# Fitting a nanobody to a Rhizobium GrpB family protein

The surface this nanobody covers on its target, a GrpB family protein from Rhizobium, centers on a helical stretch where aromatic side chains mingle with an arginine and an aspartate. Neighboring strands and loops, one bearing prolines and a phenylalanine, complete the patch.

Target sequence: MRIEIEEPRQSWGEDFAALKRVIMRVAPAGAYLHHIGSTAIPGLPAKDIIDLQLTVNDLVDVDADALEQAGFERRPIVTDHCPPGFDLPEGDLRKAFYRSKGRPANLHVRERGRFNQRYSLFCRDFLRAHPTRQAPMR

Starting nanobody: QLQLVESGGGLVQAGGSLRLSCTASGSTFLMGWFRQGPGKEREFVAVILVSSGSTYYVDSVKGRFTISRDNAKNTLYLQMNSLKSEDTAVYYCAAGGGGLDWRSYWGKGTRVTVSS

This is the structural model for those sequences.
Amino acid sequence: MRIEIEEPRQSWGEDFAALKRVIMRVAPAGAYLHHIGSTAIPGLPAKDIIDLQLTVNDLVDVDADALEQAGFERRPIVTDHCPPGFDLPEGDLRKAFYRSKGRPANLHVRERGRFNQRYSLFCRDFLRAHPTRQAPMR
Amino acid sequence: QLQLVESGGGLVQAGGSLRLSCTASGSTFLMGWFRQGPGKEREFVAVILVSSGSTYYVDSVKGRFTISRDNAKNTLYLQMNSLKSEDTAVYYCAAGGGGLDWRSYWGKGTRVTVSS
Repeated sequence: MRIEIEEPRQSWGEDFAALKRVIMRVAPAGAYLHHIGSTAIPGLPAKDIIDLQLTVNDLVDVDADALEQAGFERRPIVTDHCPPGFDLPEGDLRKAFYRSKGRPANLHVRERGRFNQRYSLFCRDFLRAHPTRQAPMR
Repeated sequence: QLQLVESGGGLVQAGGSLRLSCTASGSTFLMGWFRQGPGKEREFVAVILVSSGSTYYVDSVKGRFTISRDNAKNTLYLQMNSLKSEDTAVYYCAAGGGGLDWRSYWGKGTRVTVSS
């Protein structure tokens, strides 16, 4: 299936909130969920797929069966790609990855304090920090 | 909470050089420079990973700009050489917090004007 760039949808924030309610019922204690990726940036055209980051203390704390019952299929992806120009140990790129069976969404599970967990938030926050950007013009 | 204080902006003639500084009040994981020119969107300039010193630059500044960091002073630098009028912008320091602080922080910006 081809996923194409779309104009920003106002519902993406609401879609994140609904997914958060589902995921956080089964998340480990101390976990935190962030809306990441292009659909987390107001006014930015993006593919209609919600990217989510679940920050956990240890990947083994995640109840994969509970996520499955909640509609998230475990995928075999266990490592992020290293950004160009960086030289990172494999432990800073470890992840678990789930895909929603319903509303298209990617769930990235990353360990607190690792590079990949921090970098995704840094990138999102950079794009959000715009003096006059807030809503798309029509 | 982490604070970023920028300095070094100013007016410079085309072909000239300028060095920007940014001092962080606490531990950082990733530091970088972004800029916003008149009527343009904010764009990435350069970034450095604190732990390894690895750097990455936007193509338009490669060979002209150098990002570096003084670990002892917790200070980020951007050495800008061979400046062009298109480099005119407000330059923002950015940092990701160190340790368990996953937040991103931004300076207020320092203005660089390159005159012909």

Every structure and binding outcome here is computed rather than measured. Each design is built on and compared with the working design, the most favorable so far, and its substitutions carry forward only if it does better. Substitutions are always in the binder, and numbering runs sequentially along each chain, not by an antibody scheme.

## 1. Leu49Val + Trp102Leu

Binder Leu49 rests against target Phe86 and Phe115, while binder Trp102 spans target Tyr32, His34, Thr55, Arg112, Gln117 and Leu121. If we make Leu49Val + Trp102Leu, do we lose affinity?

Prediction: Yes, affinity falls. The variant cannot be placed reliably on the target. Smaller side chains may cover less surface, but this pair cannot separate their effects.

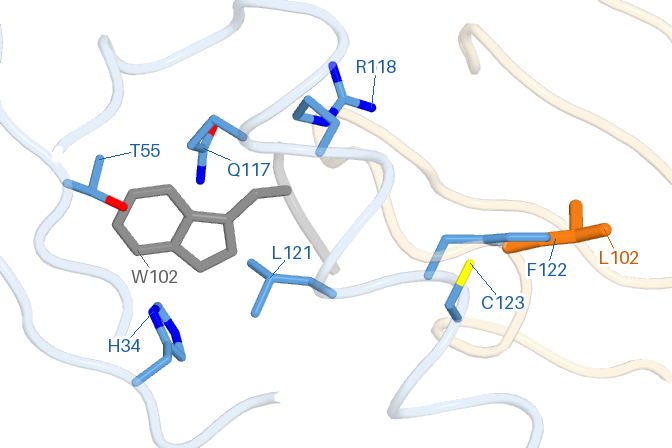
Trp102Leu, overlaid on the earlier pose near target His34, Gln117 and Leu121, with the old side chain gray, the new one orange and target residues blue. Here and below, any dashes link polar atoms that lie close in one sampled model; the text goes by what most predictions agree on, which may be fewer bonds.

## 2. Ala94Met

Binder Ala94 touches target Phe122. Is the Ala94Met variant a stronger binder than the working design, or a weaker one?

Prediction: A weaker one. Its contacts are uncertain, but methionine may be too long for a spot that accommodates a methyl group.

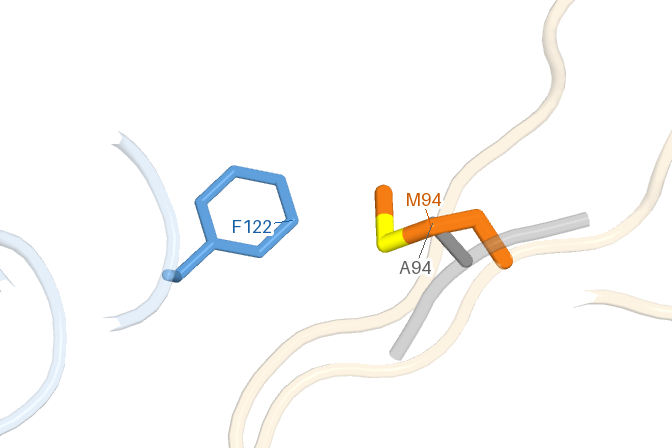
Ala94Met beside target Phe122.

## 3. Leu30Phe

Binder Leu30 lies against target Tyr119 and Phe122. Does Leu30Phe compromise binding?

Prediction: Yes, binding is compromised. No dependable arrangement emerges. A rigid ring may fit these aromatic neighbors less well than leucine does.

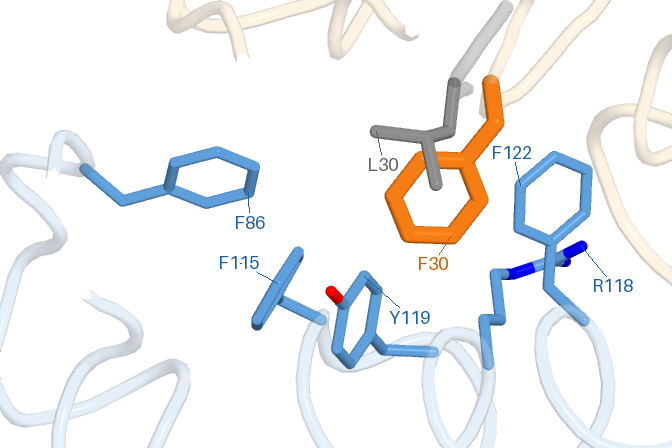
Leu30Phe near target Tyr119 and Phe122.

## 4. Trp102Asp

Binder Trp102 reaches from the target's strands to its helical Gln117 and Leu121. Suppose Trp102Asp were present: would the nanobody become a poorer binder?

Prediction: No, about as good as before, so tryptophan stays. That is surprising when a small acid replaces a large ring, and the variant's placement is too uncertain for contacts to explain it.

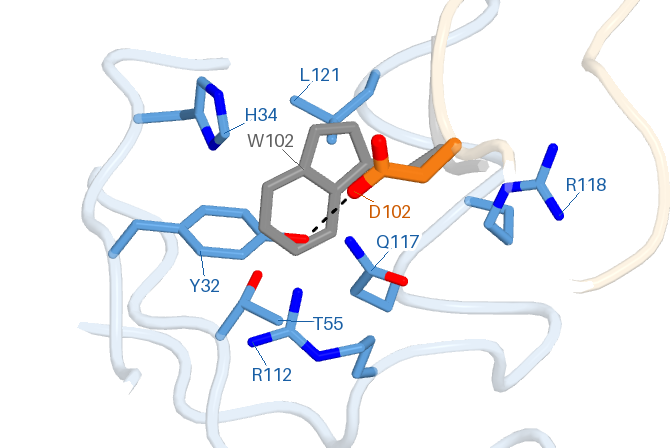
Trp102Asp among target Tyr32, His34, Arg112 and Leu121.

## 5. Ala94Thr

The methyl group of binder Ala94 meets target Phe122. If we make Ala94Thr, do we lose affinity?

Prediction: Yes, affinity drops. The new contacts are unresolved, but with threonine and methionine both trailing alanine, space here is probably tight.

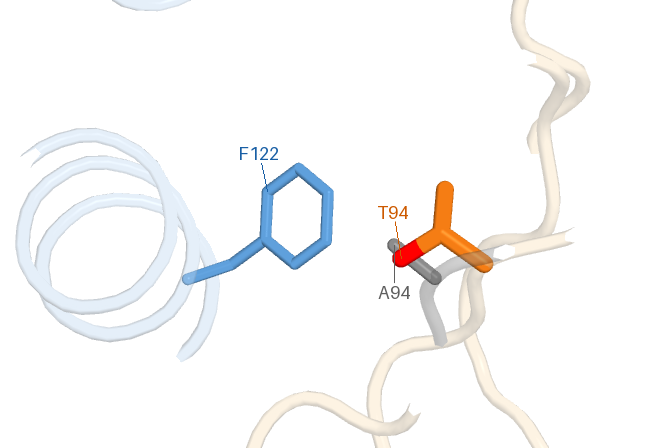
Ala94Thr next to target Phe122.

## 6. Gly96Phe

Binder Gly96 only grazes target Arg118 and Phe122. Which better describes the Gly96Phe variant: stronger than the working design, or weaker?

Prediction: Weaker. There is no trustworthy bound structure to inspect, though a bulky ring could crowd the target's helix.

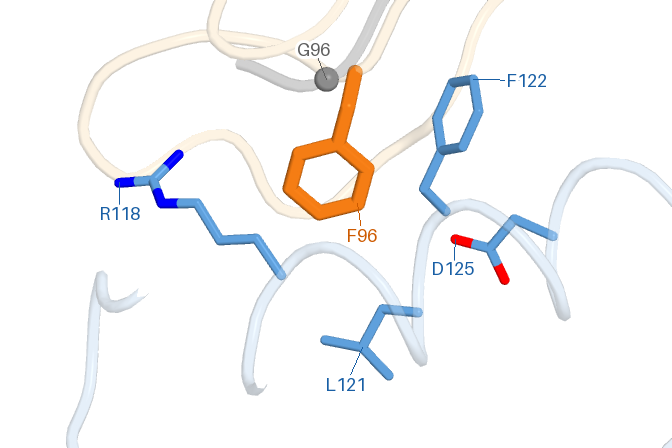
Gly96Phe near target Arg118, Leu121 and Phe122.

## 7. Gly99Trp

The backbone of binder Gly99 hydrogen-bonds to target Arg118. Does Gly99Trp compromise binding?

Prediction: Yes, binding suffers. How the variant sits is unclear, and so is the cause, since tryptophan could in principle keep a backbone bond.

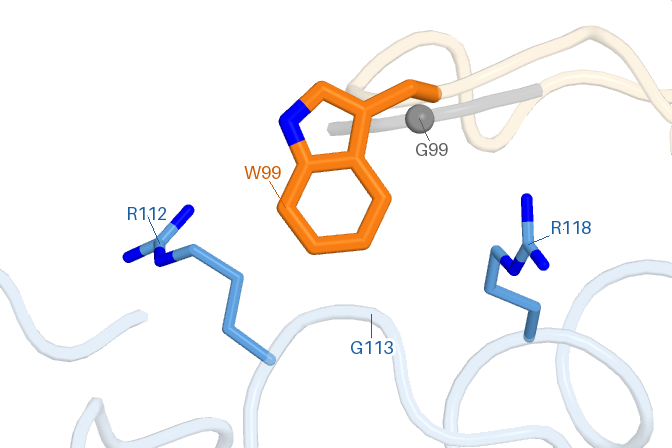
Gly99Trp near target Arg112, Gly113 and Arg118.

## 8. Gly96Trp + Gly98Gln

Binder Gly96 and Gly98 both brush target Arg118, and the former also skims target Phe122. With Gly96Trp + Gly98Gln, would the nanobody be a poorer binder?

Prediction: Yes, a poorer one, with no reliable placement. Crowding by a ring at binder position 96 would fit design 6, but either substitution could be responsible.

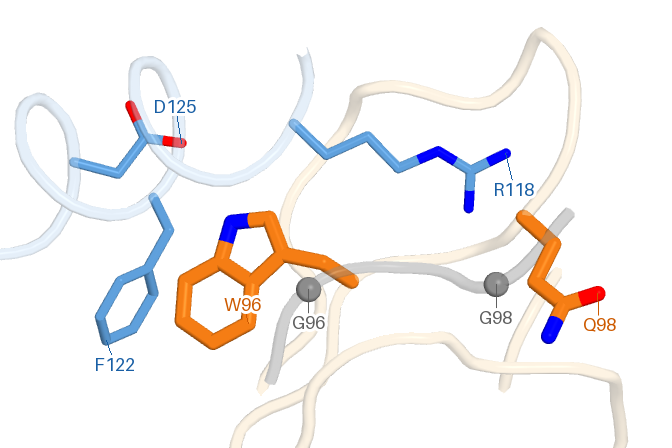
Gly96Trp + Gly98Gln beside target Arg118, Phe122 and Asp125.

## 9. Leu49Val

Binder Leu49 contacts both Phe86 in a target loop and the target's helical Phe115. If we make Leu49Val alone, do we lose affinity?

Prediction: Yes, affinity falls. The geometry is uncertain, but valine may be too short to reach both rings. The loss in design 1 therefore need not come from Trp102Leu.

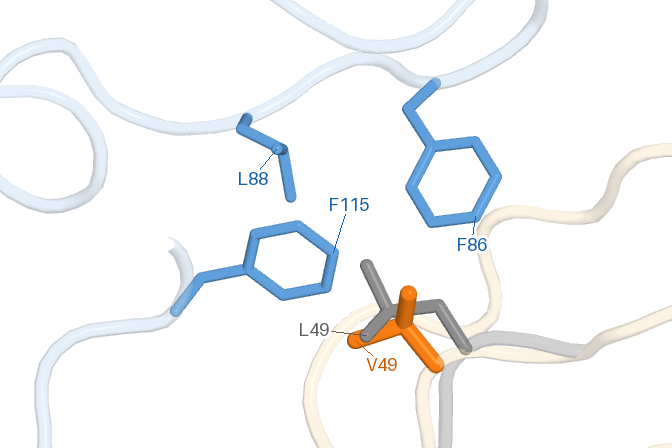
Leu49Val near target Phe86, Leu88 and Phe115.

## 10. Gly96Gln

Lacking a side chain, binder Gly96 makes scant contact with target Arg118 and Phe122. Is the Gly96Gln variant a stronger binder or a weaker one?

Prediction: A stronger binder, and it replaces the starting nanobody as the working design. Gln96 nestles against both target residues and hydrogen-bonds to the backbone and side chain of Arg118. A slender chain with an amide tip probably suits this space because it adds packing while satisfying polar groups.

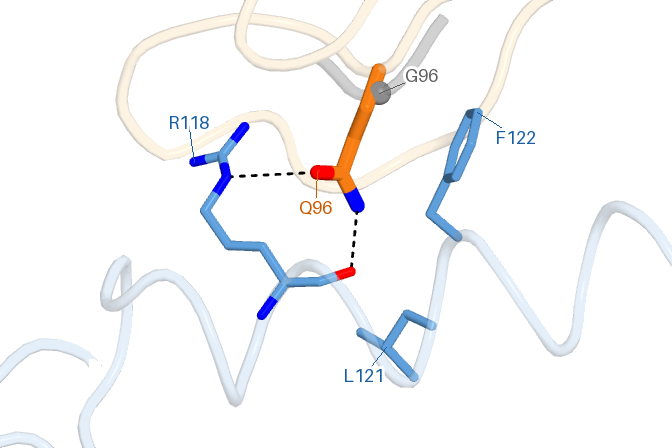
Gly96Gln with target Arg118, Leu121 and Phe122.

## 11. Ser54Val + Trp102Asn

Binder Ser54 touches target Phe86 and hydrogen-bonds to the backbone of target Asp87. Binder Trp102 now lies against target Thr55, Arg112, Gln117 and Leu121. Does Ser54Val + Trp102Asn compromise binding?

Prediction: Yes, severely, and no credible pose emerges. Valine lacks serine's hydroxyl and asparagine lacks tryptophan's broad face. Either could matter, though the neutral Trp102Asp result cautions against blaming the lost ring alone.

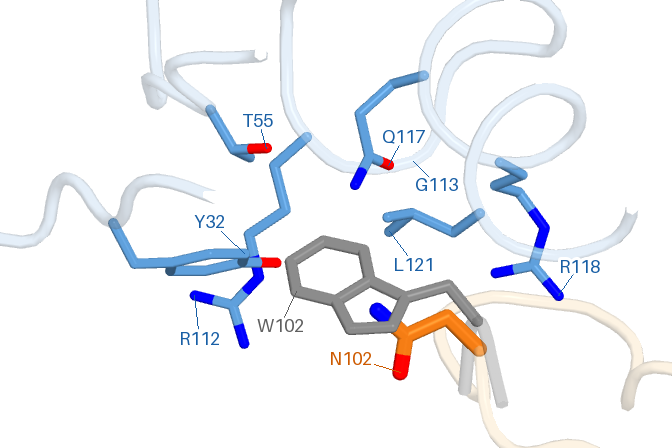
Trp102Asn among target Thr55, Arg112, Gln117 and Leu121.

## 12. Tyr56Met

In the working design, binder Tyr56 makes only glancing contact with target Pro84 and Phe86. Suppose Tyr56Met were present: would the nanobody become a poorer binder?

Prediction: No, a far better one, and Met56 joins the working design. It packs against both target residues, probably because a flexible, nonpolar chain follows this loop's contour better than a stiff ring.

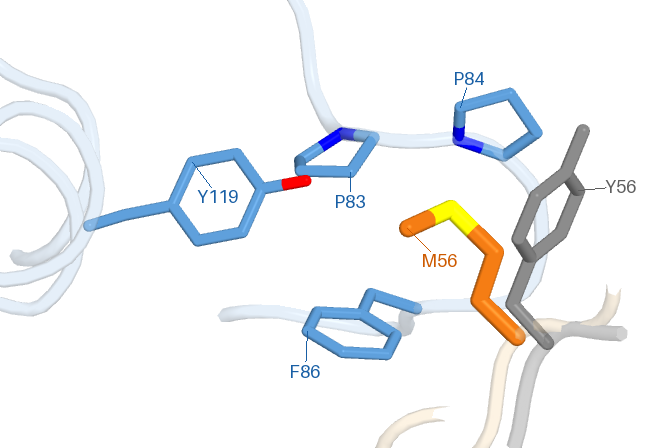
Tyr56Met beside target Pro83, Pro84 and Phe86.

## 13. Val47Phe + Ala95Ser

Binder Val47 rests on target Phe86, while binder Ala95 hardly reaches target Phe122. If we make Val47Phe + Ala95Ser, do we lose affinity?

Prediction: Yes, affinity declines. Phe47 meets target Tyr119 and Phe122 instead of Phe86, and Ser95 stays peripheral. Binder Ser104 gains contact with target Phe122, but binder Leu49 loses target Phe86. Disturbed packing around that loop may be the cost, though neither substitution is isolated.

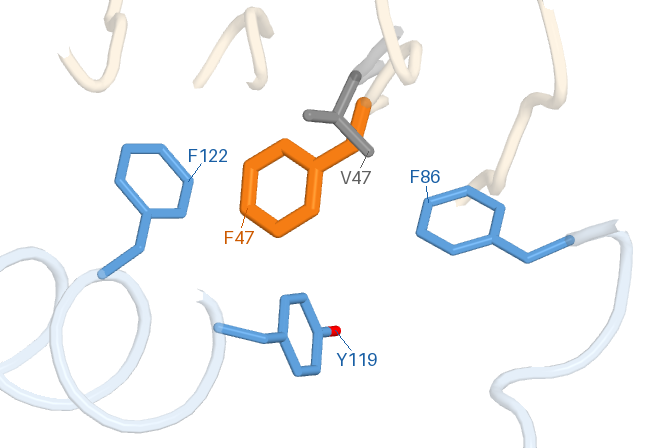
Val47Phe among target Phe86, Tyr119 and Phe122.

## 14. Val47Tyr

Binder Val47 offers target Phe86 a compact, nonpolar partner. Which better describes the Val47Tyr variant: a stronger binder or a weaker one?

Prediction: A much weaker one. Tyr47 reaches target Phe86, Tyr119 and Phe122, yet binder Leu49 again loses target Phe86, and binder Asp101 loses its backbone hydrogen bond to target Arg118. A ring here seems to gain contacts at the expense of others.

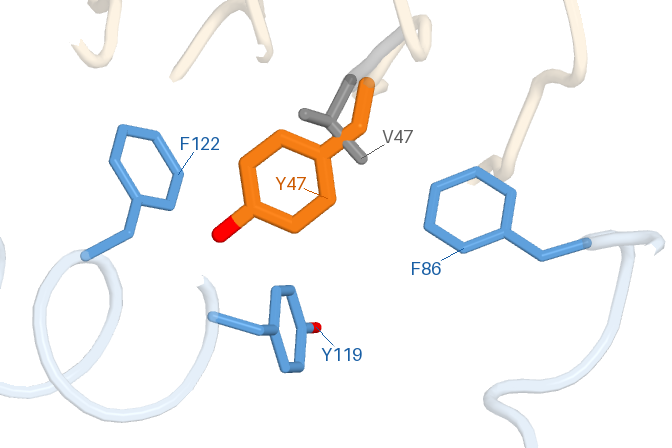
Val47Tyr with target Phe86, Tyr119 and Phe122.

## 15. Gly99Tyr + Leu100Asp

Binder Gly99 bonds through its backbone to target Arg118, and binder Leu100 just brushes target Arg112. Does Gly99Tyr + Leu100Asp compromise binding?

Prediction: It doesn't; it strengthens it, and both substitutions carry forward. Tyr99 keeps the backbone bond, Asp100 forms a salt bridge with target Arg112, and binder Trp102 gains contact with target Arg118. Charge pairing is a plausible reason, but neither substitution is tested alone.

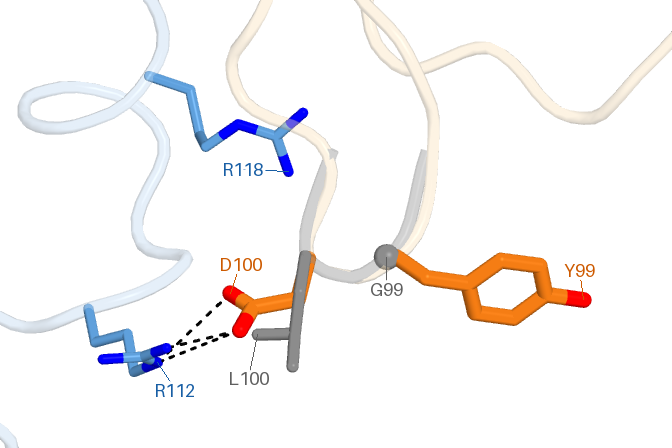
Gly99Tyr + Leu100Asp near target Arg112 and Arg118.

## 16. Gln96Tyr

Binder Gln96 lies against target Arg118 and Phe122, hydrogen-bonding to the arginine. With Gln96Tyr, would the nanobody be a poorer binder?

Prediction: Yes, a far poorer one. Its contacts cannot be assigned reliably, but tyrosine probably sacrifices the amide's hydrogen bonds while adding awkward bulk, in line with the other rings tried here.

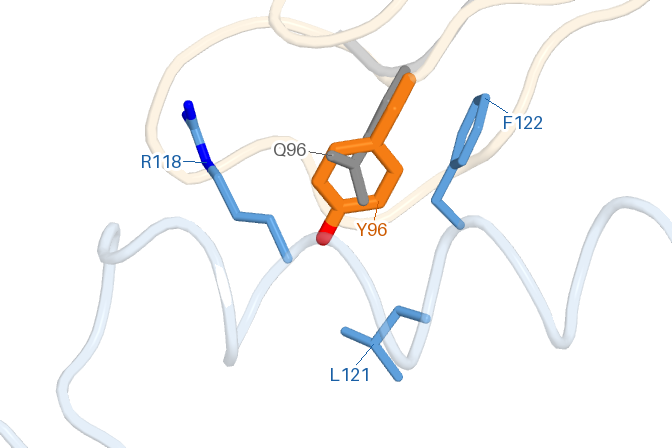
Gln96Tyr beside target Arg118, Leu121 and Phe122.

## 17. Ser104Thr

Binder Ser104 touches and hydrogen-bonds to target Asp125. If we make Ser104Thr, do we lose affinity?

Prediction: No, affinity is about the same, so serine stays. Thr104 keeps those interactions, adding a backbone hydrogen bond to target Asp125 and contact with target Phe122, while binder Glu41 meets target Thr132. The shared hydroxyl may be what counts, since the extra contacts bring no clear predicted gain.

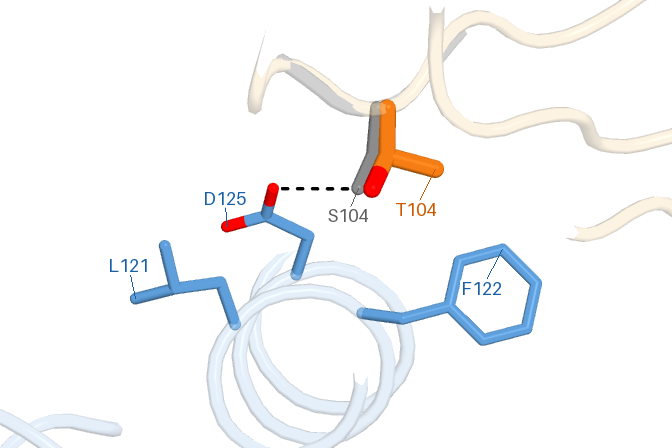
Ser104Thr near target Leu121, Phe122 and Asp125.

## What this target wants from a binder

The best overall is design 15, carrying Gly96Gln + Tyr56Met + Gly99Tyr + Leu100Asp. It is predicted to bind far better than the starting nanobody, with a confidently modelled interface.

Final sequence: QLQLVESGGGLVQAGGSLRLSCTASGSTFLMGWFRQGPGKEREFVAVILVSSGSTMYVDSVKGRFTISRDNAKNTLYLQMNSLKSEDTAVYYCAAQGGYDDWRSYWGKGTRVTVSS

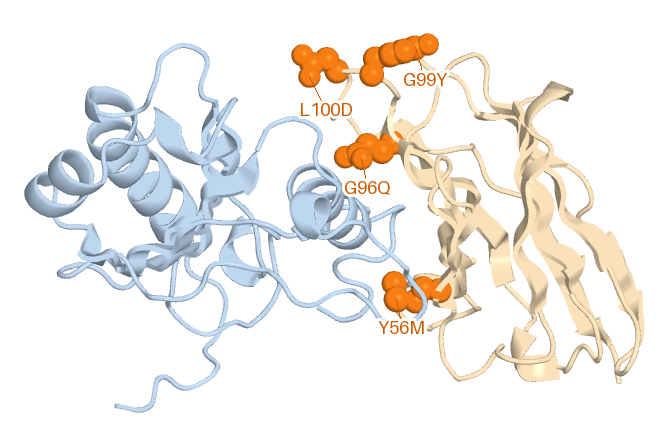
The final complex, with the target pale blue, the binder pale orange and side chains that differ from the start as orange spheres.

Along the target's helical stretch, the predictions favor glutamine at binder position 96, engaging target Arg118 and Phe122, while the backbones of binder residues 97, 99 and 101 also bond to that arginine. Binder Phe29, Leu30, Phe34, Ala94 and Trp106 cover the target's aromatic rings, and serine or threonine at binder position 104 suits target Asp125.

Around target Phe86, they favor nonpolar side chains without rings: binder Val47, Leu49 and Met56, with Ser54 alongside. Near target Arg112, they favor an acidic binder Asp100, tested only together with Tyr99. Binder Trp102 makes broad contact, though it is not shown to be essential.

The predictions argue against rings at binder positions 30, 47 and 96, enlarging Ala94, shortening Leu49 and placing tryptophan at 99. Added contacts appear most useful when they leave the existing packing and hydrogen bonds intact.